# Mutating a nanobody against a Rhodospirillales response regulator

The target was a response regulator from Rhodospirillales, possibly a single domain of it.

Target sequence: MIDAPVKRVLVIDDDQGFRDFARDAALSQGWAVETAANGQGGCTAFTRFKPDVVVLDIVMPEMDGFEVLRWFAQSGAVAKFIVLTGYNPDYANAAEKLGGAMGLNQVQMLTKPVRLATLVAAIAG

Starting nanobody, numbered sequentially: QVQLQESGGGLVQPGGSLRLSCAASGSISKLFGQGWYRQPPGKQREWVATIFRDGFTVYADSVKGRFAISRDNAKNTVYLQMNDLKPEDTAVYYCNALSRHGTSWGQGTQVTVSS

Predicted starting complex, target first:
């Protein structure tokens, strides 16, 4: 009998409401979850927590999601990145091109607001 | 609010060079990045290049190796150096800026590559 490893999810978003929503969603699936309220905290948590999946908001004060993606790529991070954008296709394009240029193999874009089922499916896949 | 003004467009022969400038003003202290798009005649606007706040640059495959985006923070100006220009580079070139409040666009500058 072989059990799959428990999925480890890191959520980086400055909105507490979203962090709570995403934490609850991950816990409902039996996944390990950590949250960070800003980009710098997210980078620190990544090193400690070693997530399989990172849910990352682009629009954050101080250190934005593009800078966080670049930090992850430069650090040799191996994880799936789910990048959250508002309803702005220019942010999605920029994140996609940055991910491709930095060699991040698994970058998926989602538009906020995101439904529970959509977020869970993105993390699980 | 961010205001953007492009300049430097013009008529150039194939193989020639141009440098476009995009001067930014207004609420520019926390831009996520700035970039260039172009709209060829009769086609949709397409992405050309982006420079992020930390200085990292990315390019569309069609211009990689020929175009270079750069930024002068002291002048709040982003440049697009376009070398080895081809007729298919003919377009109205728009600069943009990404901020927490959305995207700002310039009015565009025409680049025409013609023999």
């Amino acid at each position: 009998m072989i059990d799959a490893p428990v999925k480890r999810v890191l959520v980086i978003d400055d909105d507490q409401g979203f962090r709570d929503f995403a934490r609850d969603a991950a816990l409902s699936q039996g996944w390990a979850v950590e949250t960070a309220a800003n980009g710098q905290g997210g980078c620190t948590a990544f090193t400690r927590f070693k997530p399989d999946v990172v849910v990352l908001d682009i629009v954050m004060p101080e250190m934005d999601g593009f800078e966080v993606l670049r930090w992850f790529a430069q650090s040799g991070a191996v994880a799936k990145f789910i990048v959250l954008t508002g309803y702005n296709p220019d942010y999605a394009n920029a994140a996609e091109k940055l991910g491709g240029a930095m060699g991040l193999n698994q970058v998926q874009m989602l538009t906020k607001p995101v439904r529970l089922a959509t977020l869970v499916a993105a993390i699980a896949g | 609010q961010v205001q953007l003004q492009e300049s430097g467009g013009g008529l150039v022969q194939p193989g020639g060079s141009l440098r476009l400038s995009c001067a930014a003003s207004g609420s520019i202290s926390k831009l996520f990045g700035q970039g260039w798009y172009r709209q060829p005649p009769g086609k949709q606007r397409e992405w050309v290049a982006t420079i992020f706040r930390d200085g990292f640059t990315v390019y569309a495959d069609s211009v990689k190796g020929r175009f270079a985006i750069s930024r002068d923070n002291a002048k709040n100006t982003v440049y697009l150096q376009m070398n080895d220009l081809k007729p298919e580079d003919t377009a109205v070139y728009y600069c943009n800026a990404l901020s927490r409040h959305g995207t700002s666009w310039g009015q565009g500058t025409q680049v025409t590559v013609s023999s």

All structures and outcomes here were predicted by computation, and none was measured.

## Trial 1: F52R

F52R replaced a CDR2 phenylalanine that rested against the target's F66, A94 and L98. Computed binding dropped sharply, and the complex could not be modelled reliably. A charged side chain was probably a poor match for this nonpolar patch.

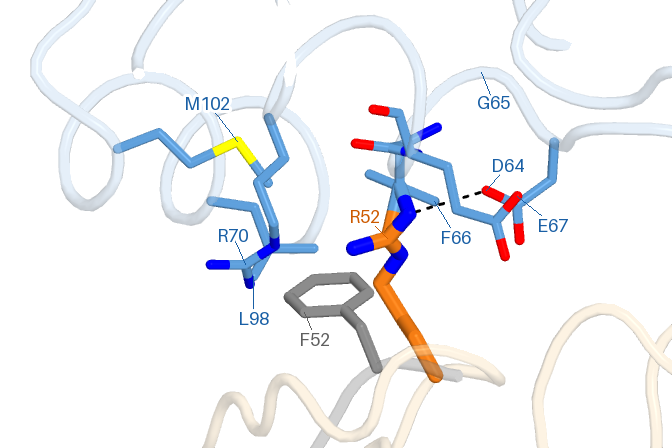
F52R near target F66, R70 and L98, with the old side chain gray, the new one orange and target residues blue. These views use one predicted model apiece and draw its polar contacts as dashes; some don't hold up in repeat predictions, and the text doesn't count them.

## Trial 2: R53D/L98I

R53D/L98I changed two binder loops. In CDR2, R53 formed salt bridges with target D64 and E67 and hydrogen-bonded to the E62 backbone; in CDR3, L98 touched target Y91. Predicted affinity was far lower, with no dependable binding position. Aspartate beside two acidic residues would plausibly be repelled, though neither mutation was tested alone.

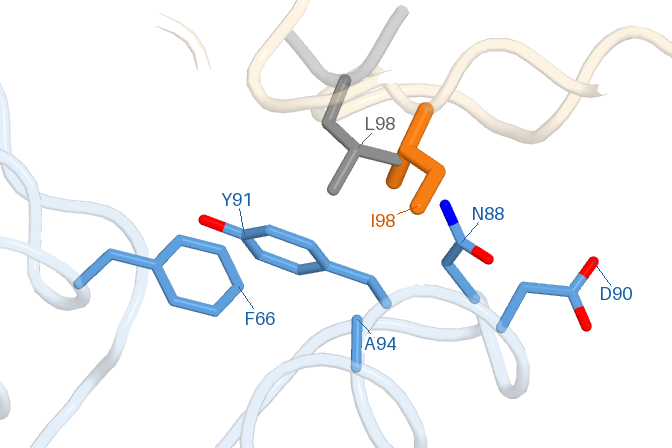
The binder's L98I with target F66, D90, Y91 and A94.

## Trial 3: R100I

R100I removed a CDR3 arginine that lay against target V59. Computed binding hardly moved, and the mutation was not kept. Isoleucine still touched V59, suggesting that the charge mattered little here.

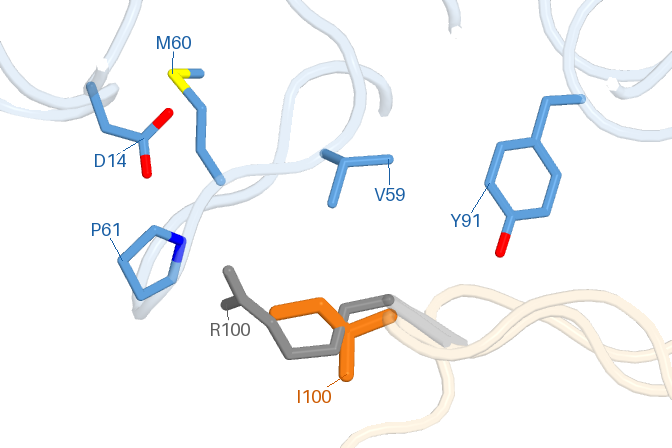
R100I with target V59, M60 and P61.

## Trial 4: F32W

F32W enlarged a CDR1 ring that contacted target V59, D64 and F66. Predicted affinity was lower. Tryptophan kept those contacts and reached target Y91, but binder R53 lost its hydrogen bond to the target's E62 backbone. The larger ring may have nudged its neighbors out of place.

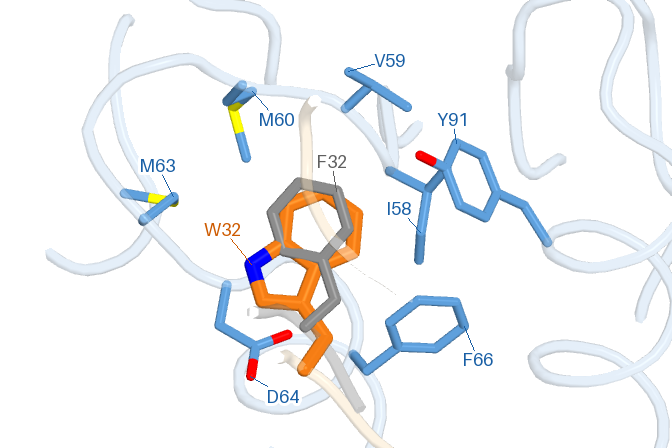
F32W with target V59, D64, F66 and Y91.

## Trial 5: F52Y

F52Y added a hydroxyl to the ring lying on target F66, A94 and L98. Computed binding went up, making this the best design so far. Tyrosine preserved the packing and hydrogen-bonded to the target's A94 backbone, while binder L98 gained contact with target D90. Unlike arginine, it offered a polar group without giving up the ring, which probably explains the gain.

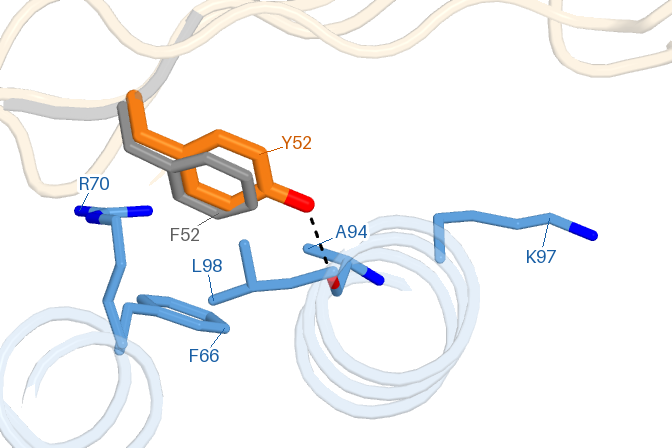
F52Y with target F66, A94 and L98.

## Trial 6: F32Y

F32Y put a hydroxyl on the ring beside target V59, D64 and F66. Computed binding went down. The same residues stayed in contact, so the contacts did not explain the loss, although the hydroxyl found no hydrogen-bond partner on the target.

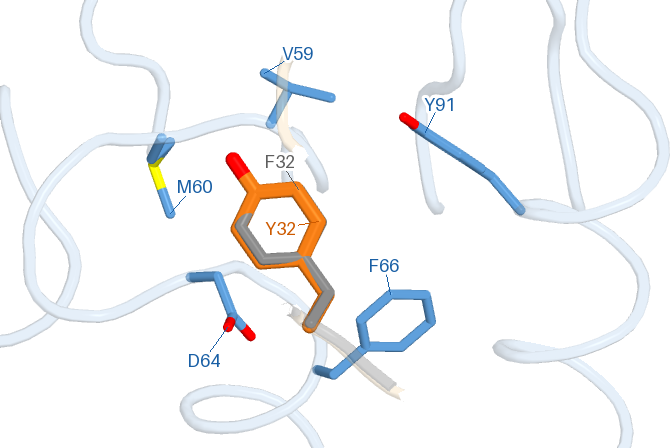
F32Y with target V59, D64 and F66.

## Trial 7: H101K

H101K exchanged a CDR3 histidine that only grazed target Y91. Predicted affinity was essentially unchanged, and histidine stayed. Lysine made equally faint contact, as might be expected at the edge of an interface.

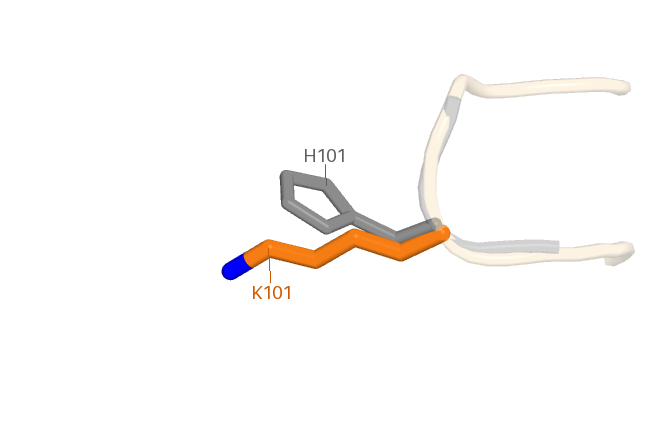
H101K, with no target residue near enough to draw.

## Trial 8: F32L/F56Y

F32L/F56Y altered two rings: F32, against target V59, D64 and F66, and CDR2's F56, against target R70, L98 and M102. Computed binding fell steeply. Y56 kept its predecessor's contacts, whereas L32 no longer reached V59, which binder R100 now touched. That pointed toward the leucine, but this trial could not separate the two mutations.

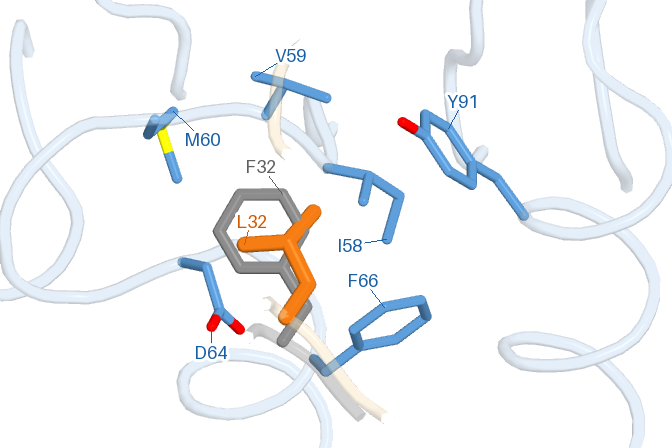
F32L with target V59, D64 and F66.

## Trial 9: F32L/D54G

F32L/D54G paired the same leucine substitution with removal of a CDR2 aspartate that packed against target R70 and formed a salt bridge with it. Predicted affinity was much lower, and the nanobody could not be placed with confidence. Losing the ring, the charge pair or both could have been responsible.

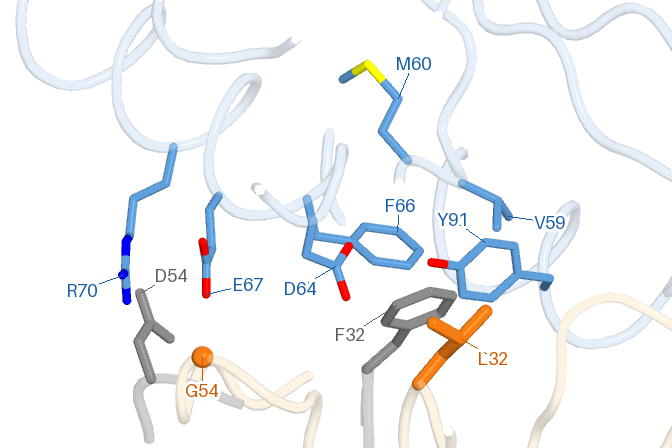
F32L/D54G with target V59, D64, F66 and R70.

## Trial 10: F56V

F56V shortened the side chain spanning target R70, L98 and M102. Computed binding declined. Valine touched only R70, and the binder's L98 also lost contact with target F66. Valine was probably too short to cover the two nonpolar residues.

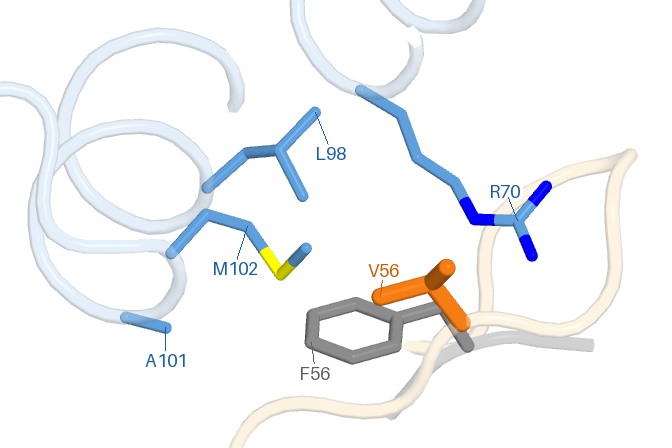
F56V with target R70, L98 and M102.

## Trial 11: G102F

G102F placed a ring on a CDR3 glycine whose backbone hydrogen-bonded to target Y91. The variant had lower predicted affinity. Its backbone bonded to target N88 instead, and the ring gained no packing. The loop may have needed glycine's small size or flexibility to meet Y91.

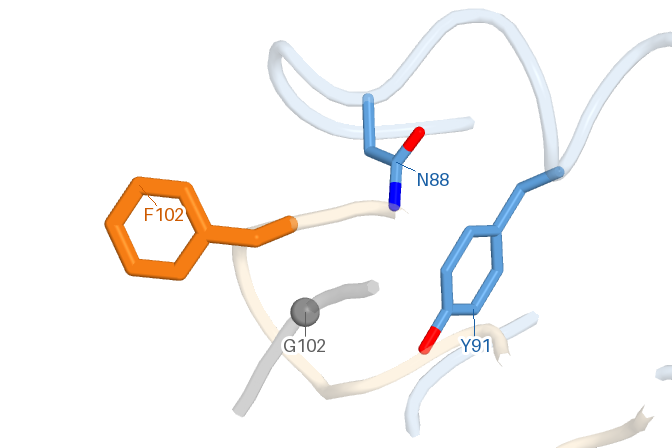
G102F with target N88 and Y91.

## Trial 12: L98S

L98S swapped the binder's leucine, by then touching target F66, D90 and Y91, for a small polar residue. Computed binding went down a long way, and no reliable complex emerged. Serine probably could not fill the nonpolar space between the two target rings.

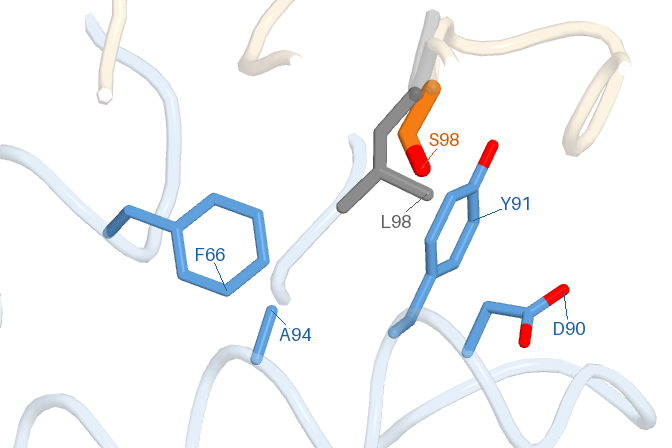
The binder's L98S, laid onto the earlier design's pose, with target F66, D90 and Y91.

## Trial 13: F56E

F56E introduced an acid where the ring met target R70, L98 and M102. Predicted affinity was far lower, and the binding position was uncertain. Glutamate might in principle pair with R70, but replacing a ring with a charge beside leucine and methionine probably cost more.

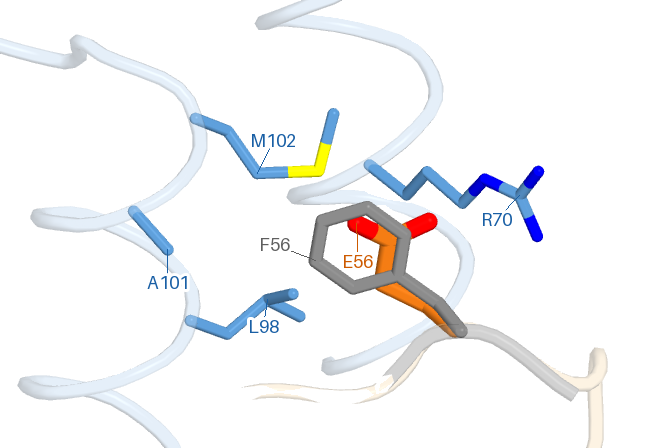
F56E with target R70, L98 and M102.

## Trial 14: Y52L/F56L

Y52L/F56L removed both CDR2 rings. Y52 touched target F66, A94 and L98 and bonded to the A94 backbone, while F56 covered target R70, L98 and M102. The pair brought a large fall in computed binding and no trustworthy pose. Nonpolar character alone apparently did not suffice, though each mutation's share remained unknown.

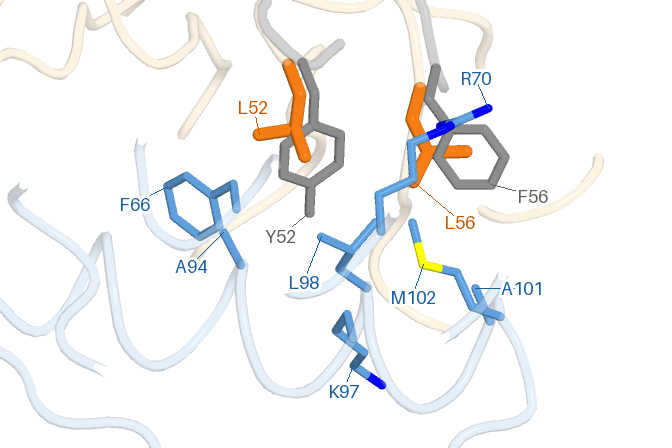
Y52L/F56L with target F66, R70, A94, L98 and M102.

## Trial 15: Q34T/T103S

Q34T/T103S changed a CDR1 glutamine with no consistent target contact and a CDR3 threonine that hydrogen-bonded to target N88 and D90. Predicted affinity was higher, and both mutations joined the best design so far. S103 kept those bonds, T34 still made no consistent contact, and framework W105 gained a hydrogen bond to target D90. The smaller side chains may have let this region settle closer, but neither could be credited alone.

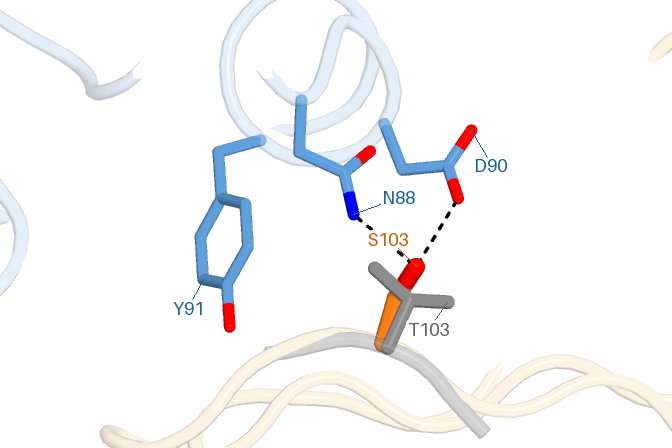
T103S with target N88, D90 and Y91.

## Trial 16: F56Y

F56Y, now on its own, added a hydroxyl to the ring on target R70, L98 and M102. Computed binding held steady, so phenylalanine remained. Tyrosine made the same contacts, suggesting that either ring suited this site. Although the background had changed, this also made F32L the likelier cause of the loss in trial 8.

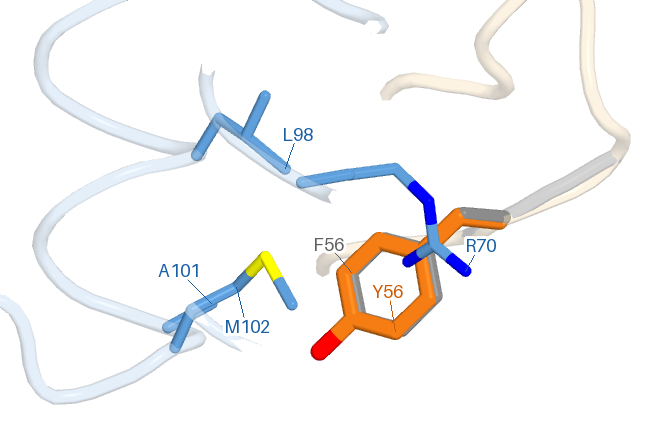
F56Y with target R70, L98 and M102.

## Trial 17: G33L

G33L gave a side chain to a CDR1 glycine that had no lasting target contact. Computed binding rose, and the mutation was carried into the best design so far. Leucine packed against target F66 and L98. Binder W47 and T50 also reached target L98, and W47 reached target A101. Binder Y52 lost contact with target A94 and its hydrogen bonds to the target's A94 and L98 backbones, so fuller nonpolar packing apparently outweighed those bonds.

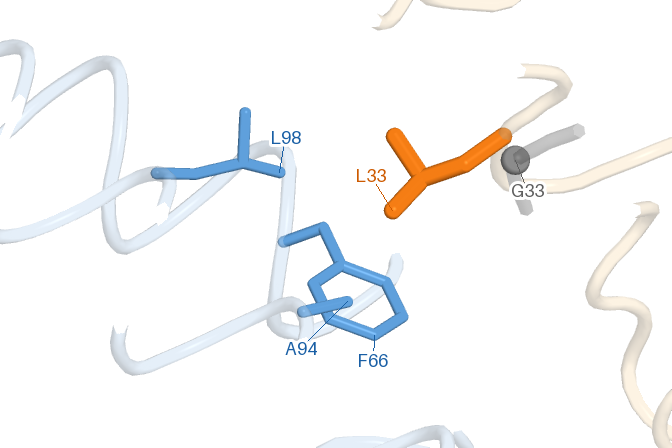
G33L with target F66, A94 and L98.

## Trial 18: F32I

F32I substituted a branched side chain for the ring, which now touched target V59, D64, F66 and Y91. Predicted affinity was much lower. Isoleucine missed Y91 and the nanobody shifted: binder L33 and W47 both lost target L98, and W47 lost target A101. The phenyl ring had probably helped hold the whole binder in position.

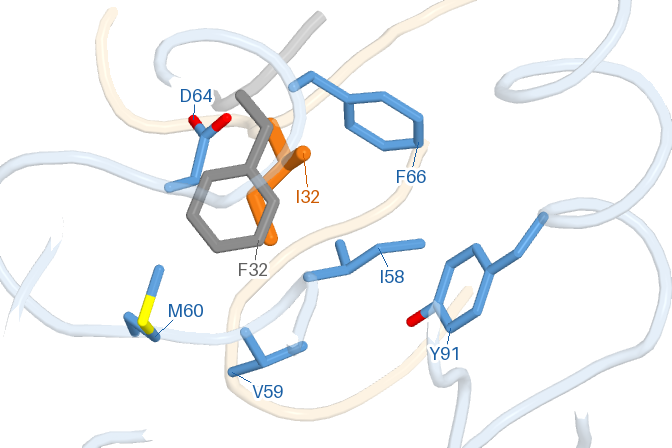
F32I with target V59, D64, F66 and Y91.

## What the predictions favor for this target

The best design came from trial 17 and carried G33L/Q34T/F52Y/T103S. Its predicted affinity was far higher than the starting nanobody's, and its interface was modelled with confidence.

Final sequence: QVQLQESGGGLVQPGGSLRLSCAASGSISKLFLTGWYRQPPGKQREWVATIYRDGFTVYADSVKGRFAISRDNAKNTVYLQMNDLKPEDTAVYYCNALSRHGSSWGQGTQVTVSS

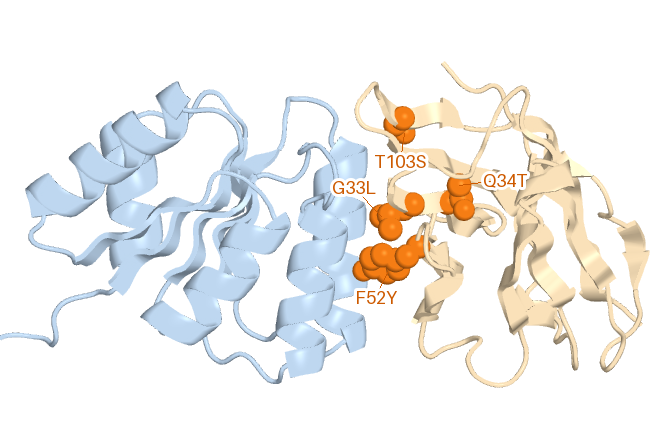
The final complex, with the target pale blue, the binder pale orange and side chains that differ from the start as orange spheres.

The predictions favored close nonpolar coverage of target F66, Y91 and L98. On the binder, that meant phenylalanine at 32, leucine at 33 and 98, tyrosine at 52, and phenylalanine or tyrosine at 56, supported by W47, T50 and V58. Position 32 was particularly selective, since both larger rings and aliphatic replacements fared worse.

Around this core, the favored design had matching polar partners. Binder R53 paired with target D64 and E67, and binder D54 with target R70, although these two were only mutated alongside other residues. The binder's S99 and G102 backbones bonded to target Y91, and its S103 and W105 to target D90. Positions 100 and 101 tolerated the substitutions tried.

The predictions argued against a charge replacing the ring at binder position 52 or 56, small side chains at 56 or 98, bulk at 102, and any of the tested departures from F32.